The target is the regulatory protein RecX from Alteromonadaceae.

Target sequence: MSDSNRKIITEAIIRMLARREHSVVEILRKLTLKGYDERECVPIVTELRETGVQSDARFAEAKIRSLQHRGVGPVRLKNELSQHDIDEDIINAAIAEADTDWFALALAAKEKKFGLALPEDVKQRQKQMQFLRYRGFTHSQIQYAINGE

Starting binder sequence: VSSDLSEGEQLAALFRSFNPAEKRRLIGNVADGAEYLRRRFPGSELLAEYAAAVEQLRRELEEEEEE

This is the structural model for those sequences.
């Protein structure tokens, strides 16, 4: 691979990282969609990771903040991060570092969608549970949100 | 087409959204890498802008800590 070609690919990656953090998987997918050869891209992305310019850990931290802002719970959040082929230890550390009050987040999501009132019947309760489960909250977080505690 | 901030300026703006501890950790790692890339590809205006923006953010963080 020529030094000129390595420069072009490096610049493309920096343009991505200048906008936000990216995972290795995300960078490679976007480069491939732009027509770059993955075999040429992998060593360059690896070098950028080793220098600290790219970081799956920072990507995970940034993604967690984005998903929390959108009312996404810990089960779905972890599943979405896992799609980026990120080490489970990195994902778990980023989740722990965020120190999110998942119960408060579940309550806020319920209140935003359904209002402050408790569900009046089984049908309303089941609808609220399904919504919060789809958002990725655990059973205990859902019970907390629906019961108003 | 250039109605936007430079890529370096965009990265600096992103980093300003983090709390001080996050900024210090991230900027330290990225600053060393950005300087490496600038020296590796000395003809790249983009990488020079990137390195300069990261260094400026590092200096701003140090000034905040001295208060």

All structures and binding changes here are computed predictions for each variant, not measurements.

Round 1. Binder residue N29, in helix 2, grazes target T51. Does N29D give RecX a stronger partner than the parent sequence, the best design so far?

Result: No, a far weaker one is predicted, with no reliable placement on the target. The added negative charge may be unwelcome, but so slight an original contact does not explain the loss. The substitution is dropped.

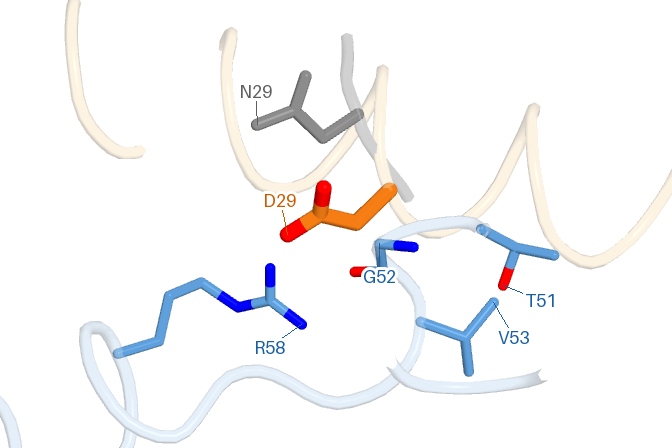
N29D overlaid near target T51, G52, V53 and R58, with the old side chain gray, the new one orange and target residues blue. Dashes in these pictures mark polar contacts in a single prediction; some don't hold up in repeat predictions, and the text doesn't count them.

Round 2. In binder helix 1, E7 packs and forms a salt bridge with target R15, while L37 in helix 2 rests on target L48 and V53. Would E7K+L37F be a gain or a loss for binding?

Result: A large predicted loss, leaving the pose uncertain. Lysine could repel the target's arginine and phenylalanine could crowd the hydrophobic patch, but their effects cannot be separated. Neither is kept.

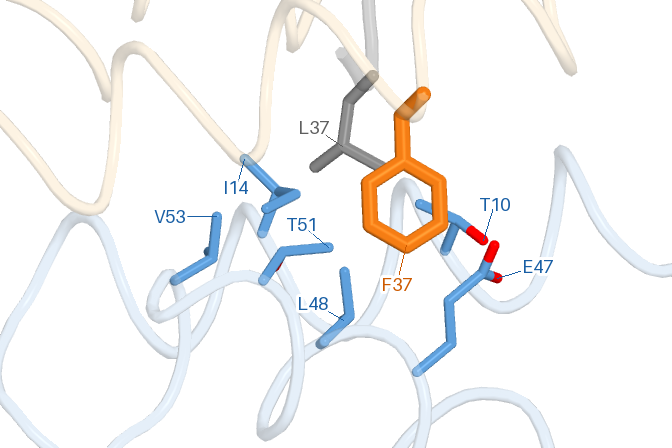
L37F overlaid near target I14, L48 and V53.

Round 3. Binder L11, in helix 1, lies against target A18. How does the L11Y variant bind compared with the parent sequence?

Result: It is predicted to bind more tightly and becomes the parent sequence. Y11 reaches target A18 and R19, and the pose shifts. Binder N29 now packs on target A18 and hydrogen-bonds to the backbone of target L17, while binder R25 approaches the like-charged target R65. Binder L14, E22 and L26 lose their contacts with target R20, R65 and R58, respectively. The gain may owe more to this repositioning than to the ring itself.

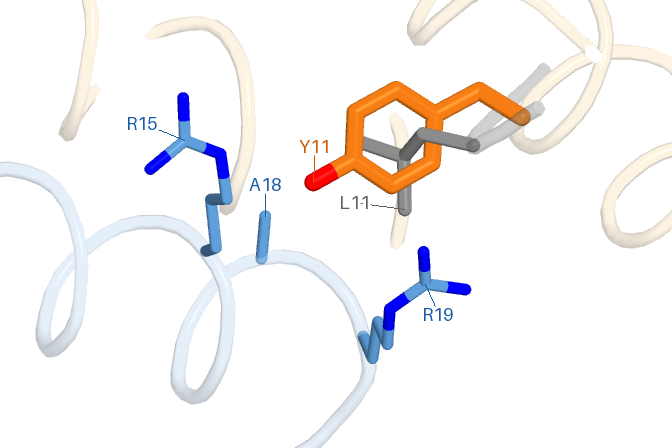
L11Y beside target R15, A18 and R19, with the old binder laid onto the new pose.

Round 4. Binder Y50, in helix 3, covers target I14 and A18. Suppose Y50L were present: would this be a poorer binder?

Result: Yes, a far poorer one is expected, and no dependable pose emerges. Leucine could in principle suit this nonpolar surface, and the contacts do not explain why it fares so badly. Y50 stays.

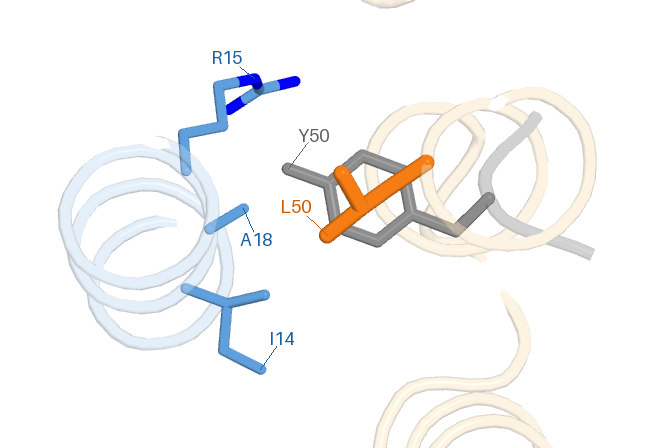
Y50L overlaid near target I14, R15 and A18.

Round 5. Binder R40, at the end of helix 2, sits near the like-charged target R6. Does R40P give RecX a stronger partner?

Result: No, a much weaker one is predicted, without a clear binding position. Proline lacks a backbone NH and may distort the helix, outweighing any relief from repulsion. R40 stays.

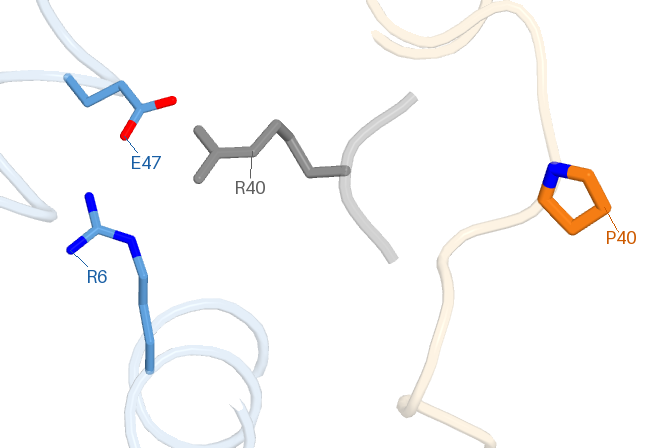
R40P overlaid near target R6 and E47.

Round 6. Binder D32, in helix 2, only brushes target V53. Would D32R be a gain or a loss?

Result: A predicted gain, and it joins L11Y in the parent sequence. R32 forms a salt bridge with target E21 and packs along target R58 despite their shared charge. Binder N29 moves its hydrogen bond from the backbone of target L17 to that of A18. The long, positive side chain probably helps by reaching the target's glutamate.

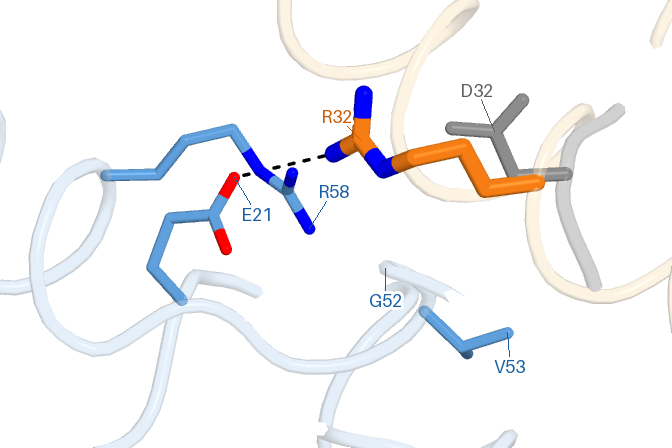
D32R beside target E21, V53 and R58.

Round 7. Binder F41, in the loop after helix 2, packs against target R6, K7 and T10, and binder Y50 covers target I14 and A18. How does F41Y+Y50N bind compared with the parent sequence?

Result: Its modelled binding is about the same, so neither is kept. Y41 packs on target K7 and T10 and hydrogen-bonds to the K7 backbone, while N50 only grazes target I14. Binder L46 picks up contact with I14, and binder Y11 loses target R19. Such rearrangements may compensate, so a ring at position 50 is not indispensable here.

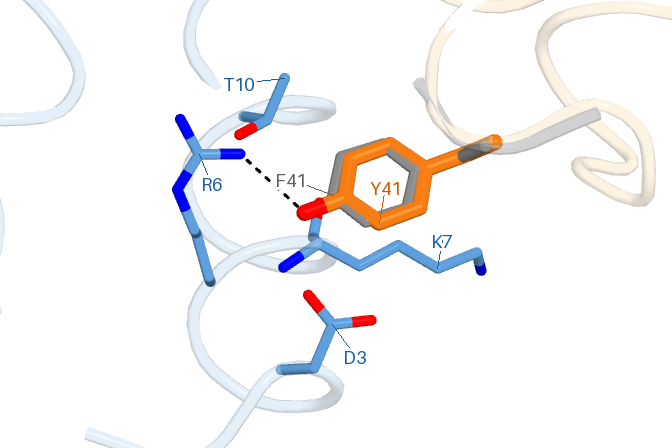
F41Y, from F41Y+Y50N, beside target R6, K7 and T10.

Round 8. Binder F41 still rests on target R6, K7 and T10. Suppose F41Y alone were present: would this be a poorer binder?

Result: No, it is predicted to be about as good as before, and F41 stays. Y41 again gains the hydrogen bond to the backbone of target K7 but gives up packing on target R6, perhaps an even trade. Taken with round 7, this suggests that Y50N costs little alongside Y41.

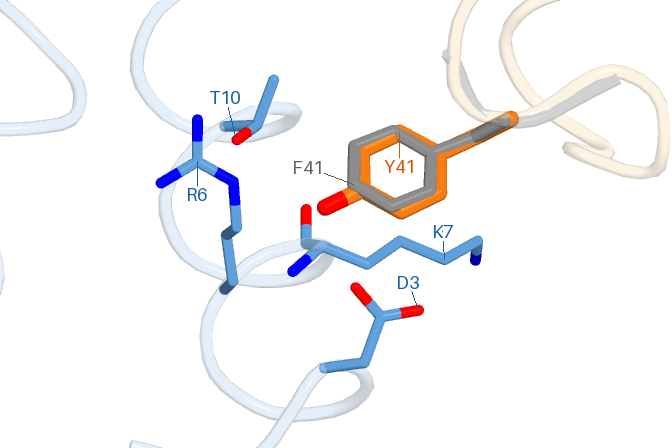
F41Y beside target D3, R6, K7 and T10.

Round 9. Binder R32 pairs with target E21 and lies along target R58. Does R32E give RecX a stronger partner?

Result: No, a weaker one is predicted, so R32 stays. E32 packs on target V53 but loses both earlier partners. Aspartate and glutamate both trail arginine here, suggesting that pairing with target E21 matters more than avoiding the positive charge of R58.

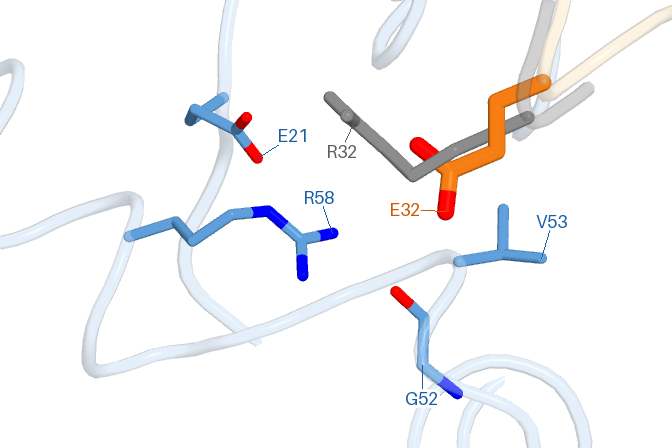
R32E beside target E21, V53 and R58.

Round 10. Binder D4, in the loop before helix 1, has no lasting contact with the target. Would D4Q be a gain or a loss?

Result: Neither one is predicted. Q4 makes no consistent contact either, which probably explains the indifference. D4 stays.

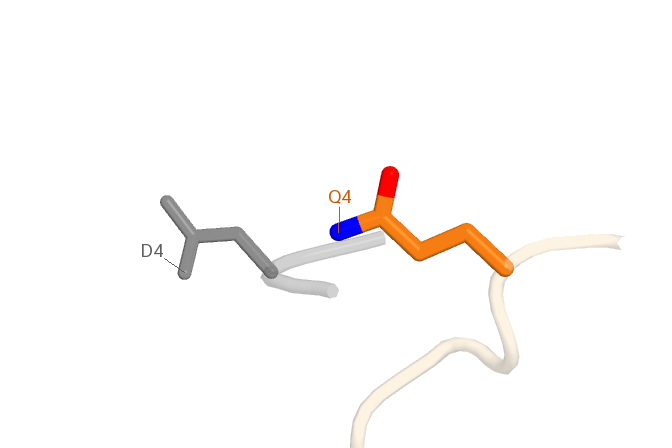
D4Q with the old binder laid onto the new pose and no target residue close enough to be drawn.

Round 11. In binder helix 2, G33 skims target I14, while Y36 packs against target T10, E47, L48 and V53 and hydrogen-bonds to E47. How does G33V+Y36N bind compared with the parent sequence?

Result: It is predicted to bind far more weakly, with no trustworthy pose. Valine may not fit where glycine allows a close approach, and asparagine cannot cover the surface that a ring does. Either or both could be responsible, and both are dropped.

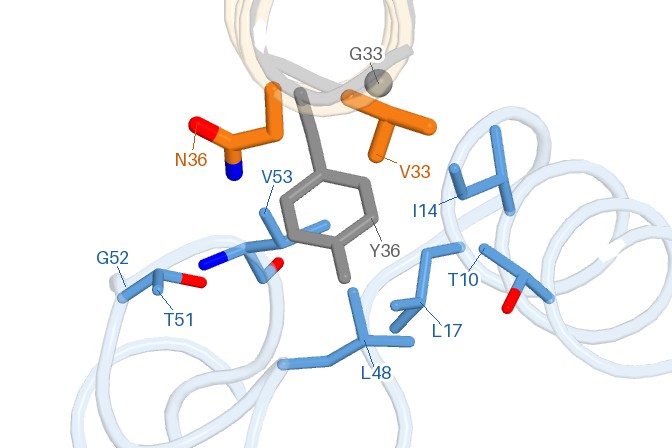
G33V+Y36N overlaid near target T10, I14, L48 and V53.

Round 12. Binder Y36 still spans target T10, E47, L48 and V53, with its hydrogen bond to E47. Suppose Y36F were present: would this be a poorer binder?

Result: No, it is expected to be about as good, and the parent sequence is unchanged. F36 keeps the same packing without the hydrogen bond, so the ring appears to matter more than the hydroxyl.

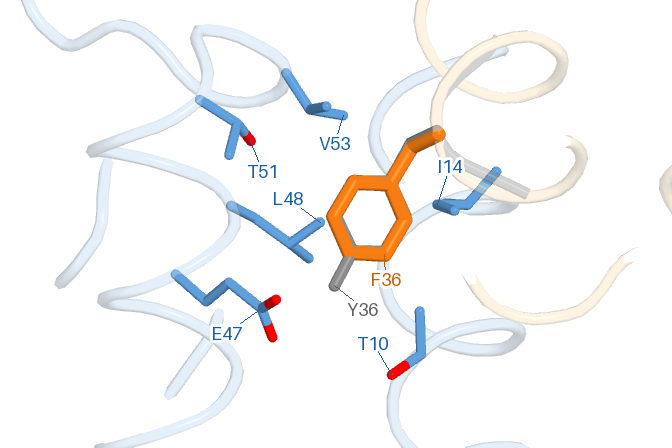
Y36F beside target T10, E47, L48 and V53.

Round 13. Binder Y11 rests on target A18 and R19, and binder Y36 holds its contacts around target E47 and L48. Does Y11L+Y36F give RecX a stronger partner?

Result: Yes, a stronger one is predicted, and it becomes the parent sequence, undoing L11Y. L11 only grazes target A18 and R19, and F36 extends its packing to target T51. Binder L14 now packs on target R19, and binder N29 hydrogen-bonds to the backbones of both target L17 and A18. Binder E7 loses its salt bridge to target R15 and pairs with R19.

Since Y36F alone makes little difference, the gain seems to need the return to leucine, possibly together with F36. The best residue at position 11 appears to depend on the rest of the binder.

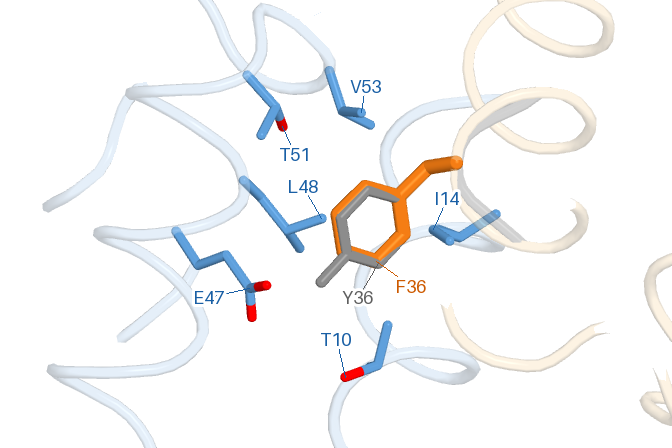
Y36F, from Y11L+Y36F, beside target T10, E47, L48, T51 and V53.

Round 14. Binder R32 engages target E21 and R58, and binder L37 now packs against target I14. Would R32W+L37V be a gain or a loss?

Result: A large computed loss, with no settled pose. Tryptophan cannot form the salt bridge, and valine is shorter and less suited to a helix than leucine. Their shares of the loss are unknown, and neither is kept.

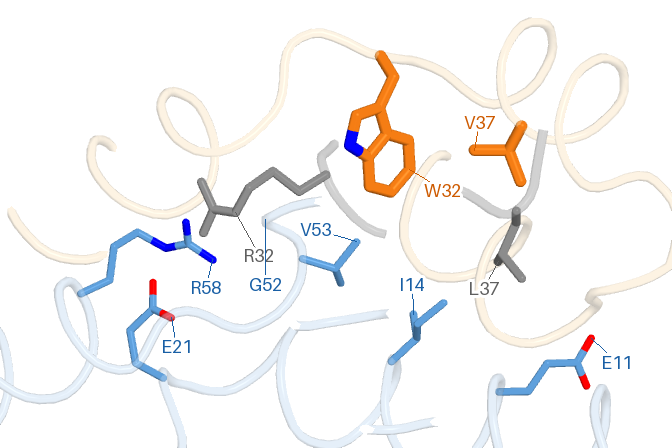
R32W+L37V overlaid near target I14, E21 and R58.

Round 15. Binder E7 packs on target R15 and forms a salt bridge with target R19, which binder F18, in the loop after helix 1, touches lightly. How does E7Y+F18R bind compared with the parent sequence?

Result: It is predicted to bind much more weakly and cannot be placed reliably. Removing an acid and adding a base near the target's arginines is plausibly unfavorable, though neither substitution is tested alone. Both are dropped.

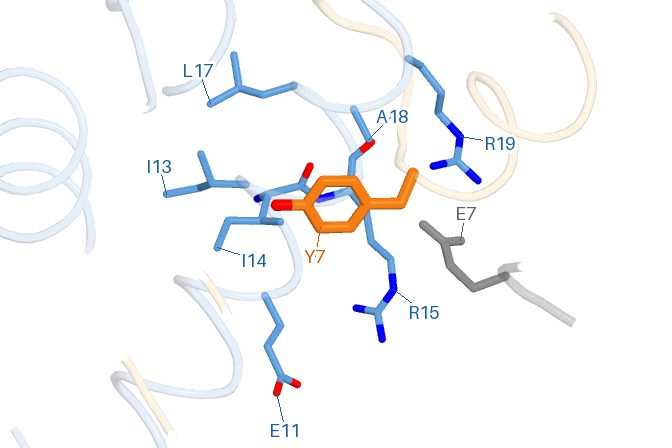
E7Y overlaid near target R15, A18 and R19.

Round 16. Binder N29 hydrogen-bonds to the backbones of target L17 and A18 and packs against A18. Suppose N29I were present: would this be a poorer binder?

Result: Yes, a poorer one is predicted, so N29 stays. I29 packs on both residues but cannot hydrogen-bond through its side chain. Binder R25 leaves target R65 to take over those backbone bonds, and binder E7 switches its salt bridge from target R19 to R15. Asparagine's amide can donate to backbone carbonyls, which may explain why it outperforms both isoleucine and aspartate.

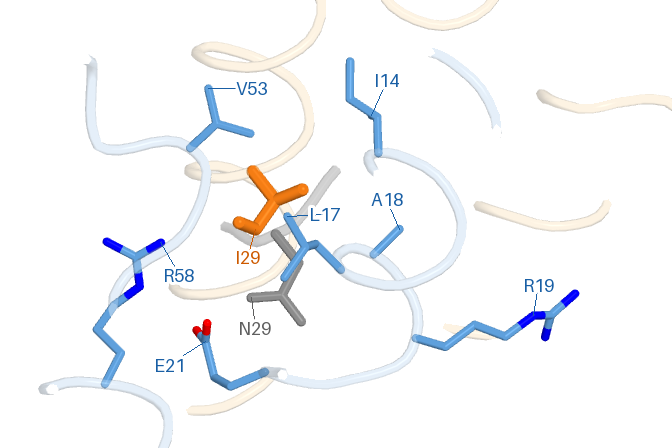
N29I beside target L17, A18 and R19.

The best design overall comes from round 13 and differs from the start by D32R+Y36F. It has a confidently modelled interface and is predicted to bind far better than the starting binder.

Final binder sequence: VSSDLSEGEQLAALFRSFNPAEKRRLIGNVARGAEFLRRRFPGSELLAEYAAAVEQLRRELEEEEEE

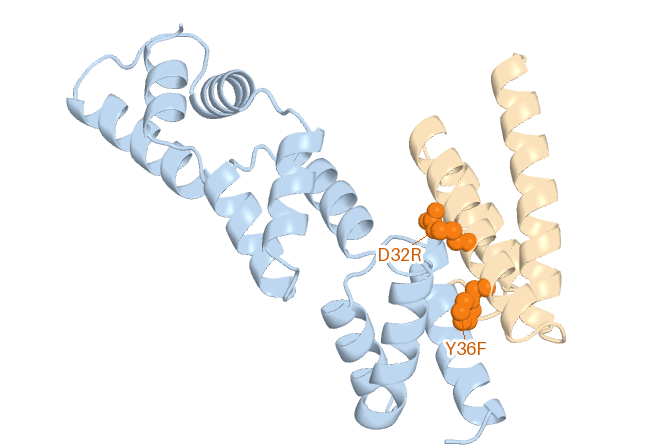
The whole final complex, with the target pale blue, the binder pale orange and the side chains that differ from the start as orange spheres.

For RecX, the predictions favor a binder whose helix 2 carries much of the interface. It offers asparagine at 29 to the backbone of target L17 and A18, arginine at 32 to target E21, and an aromatic ring at 36 to the patch around target L48 and V53. Keeping G33 small and L37 against target I14 looks prudent, although both are changed only in pairs.

Around this core, the predictions favor keeping an acid at binder position 7 near target R15 and R19, and leucine at 11 once R32 and F36 are present. Either phenylalanine or tyrosine serves at 41, against target K7 and T10. Binder Y50 covers target I14 and A18, though asparagine is tolerated there alongside Y41.

The predictions argue against aspartate or isoleucine at binder position 29, acids at 32, proline at 40 and leucine at 50. They also show that an added hydrogen bond need not improve a design, and that a substitution is worth retesting after other parts of the binder change.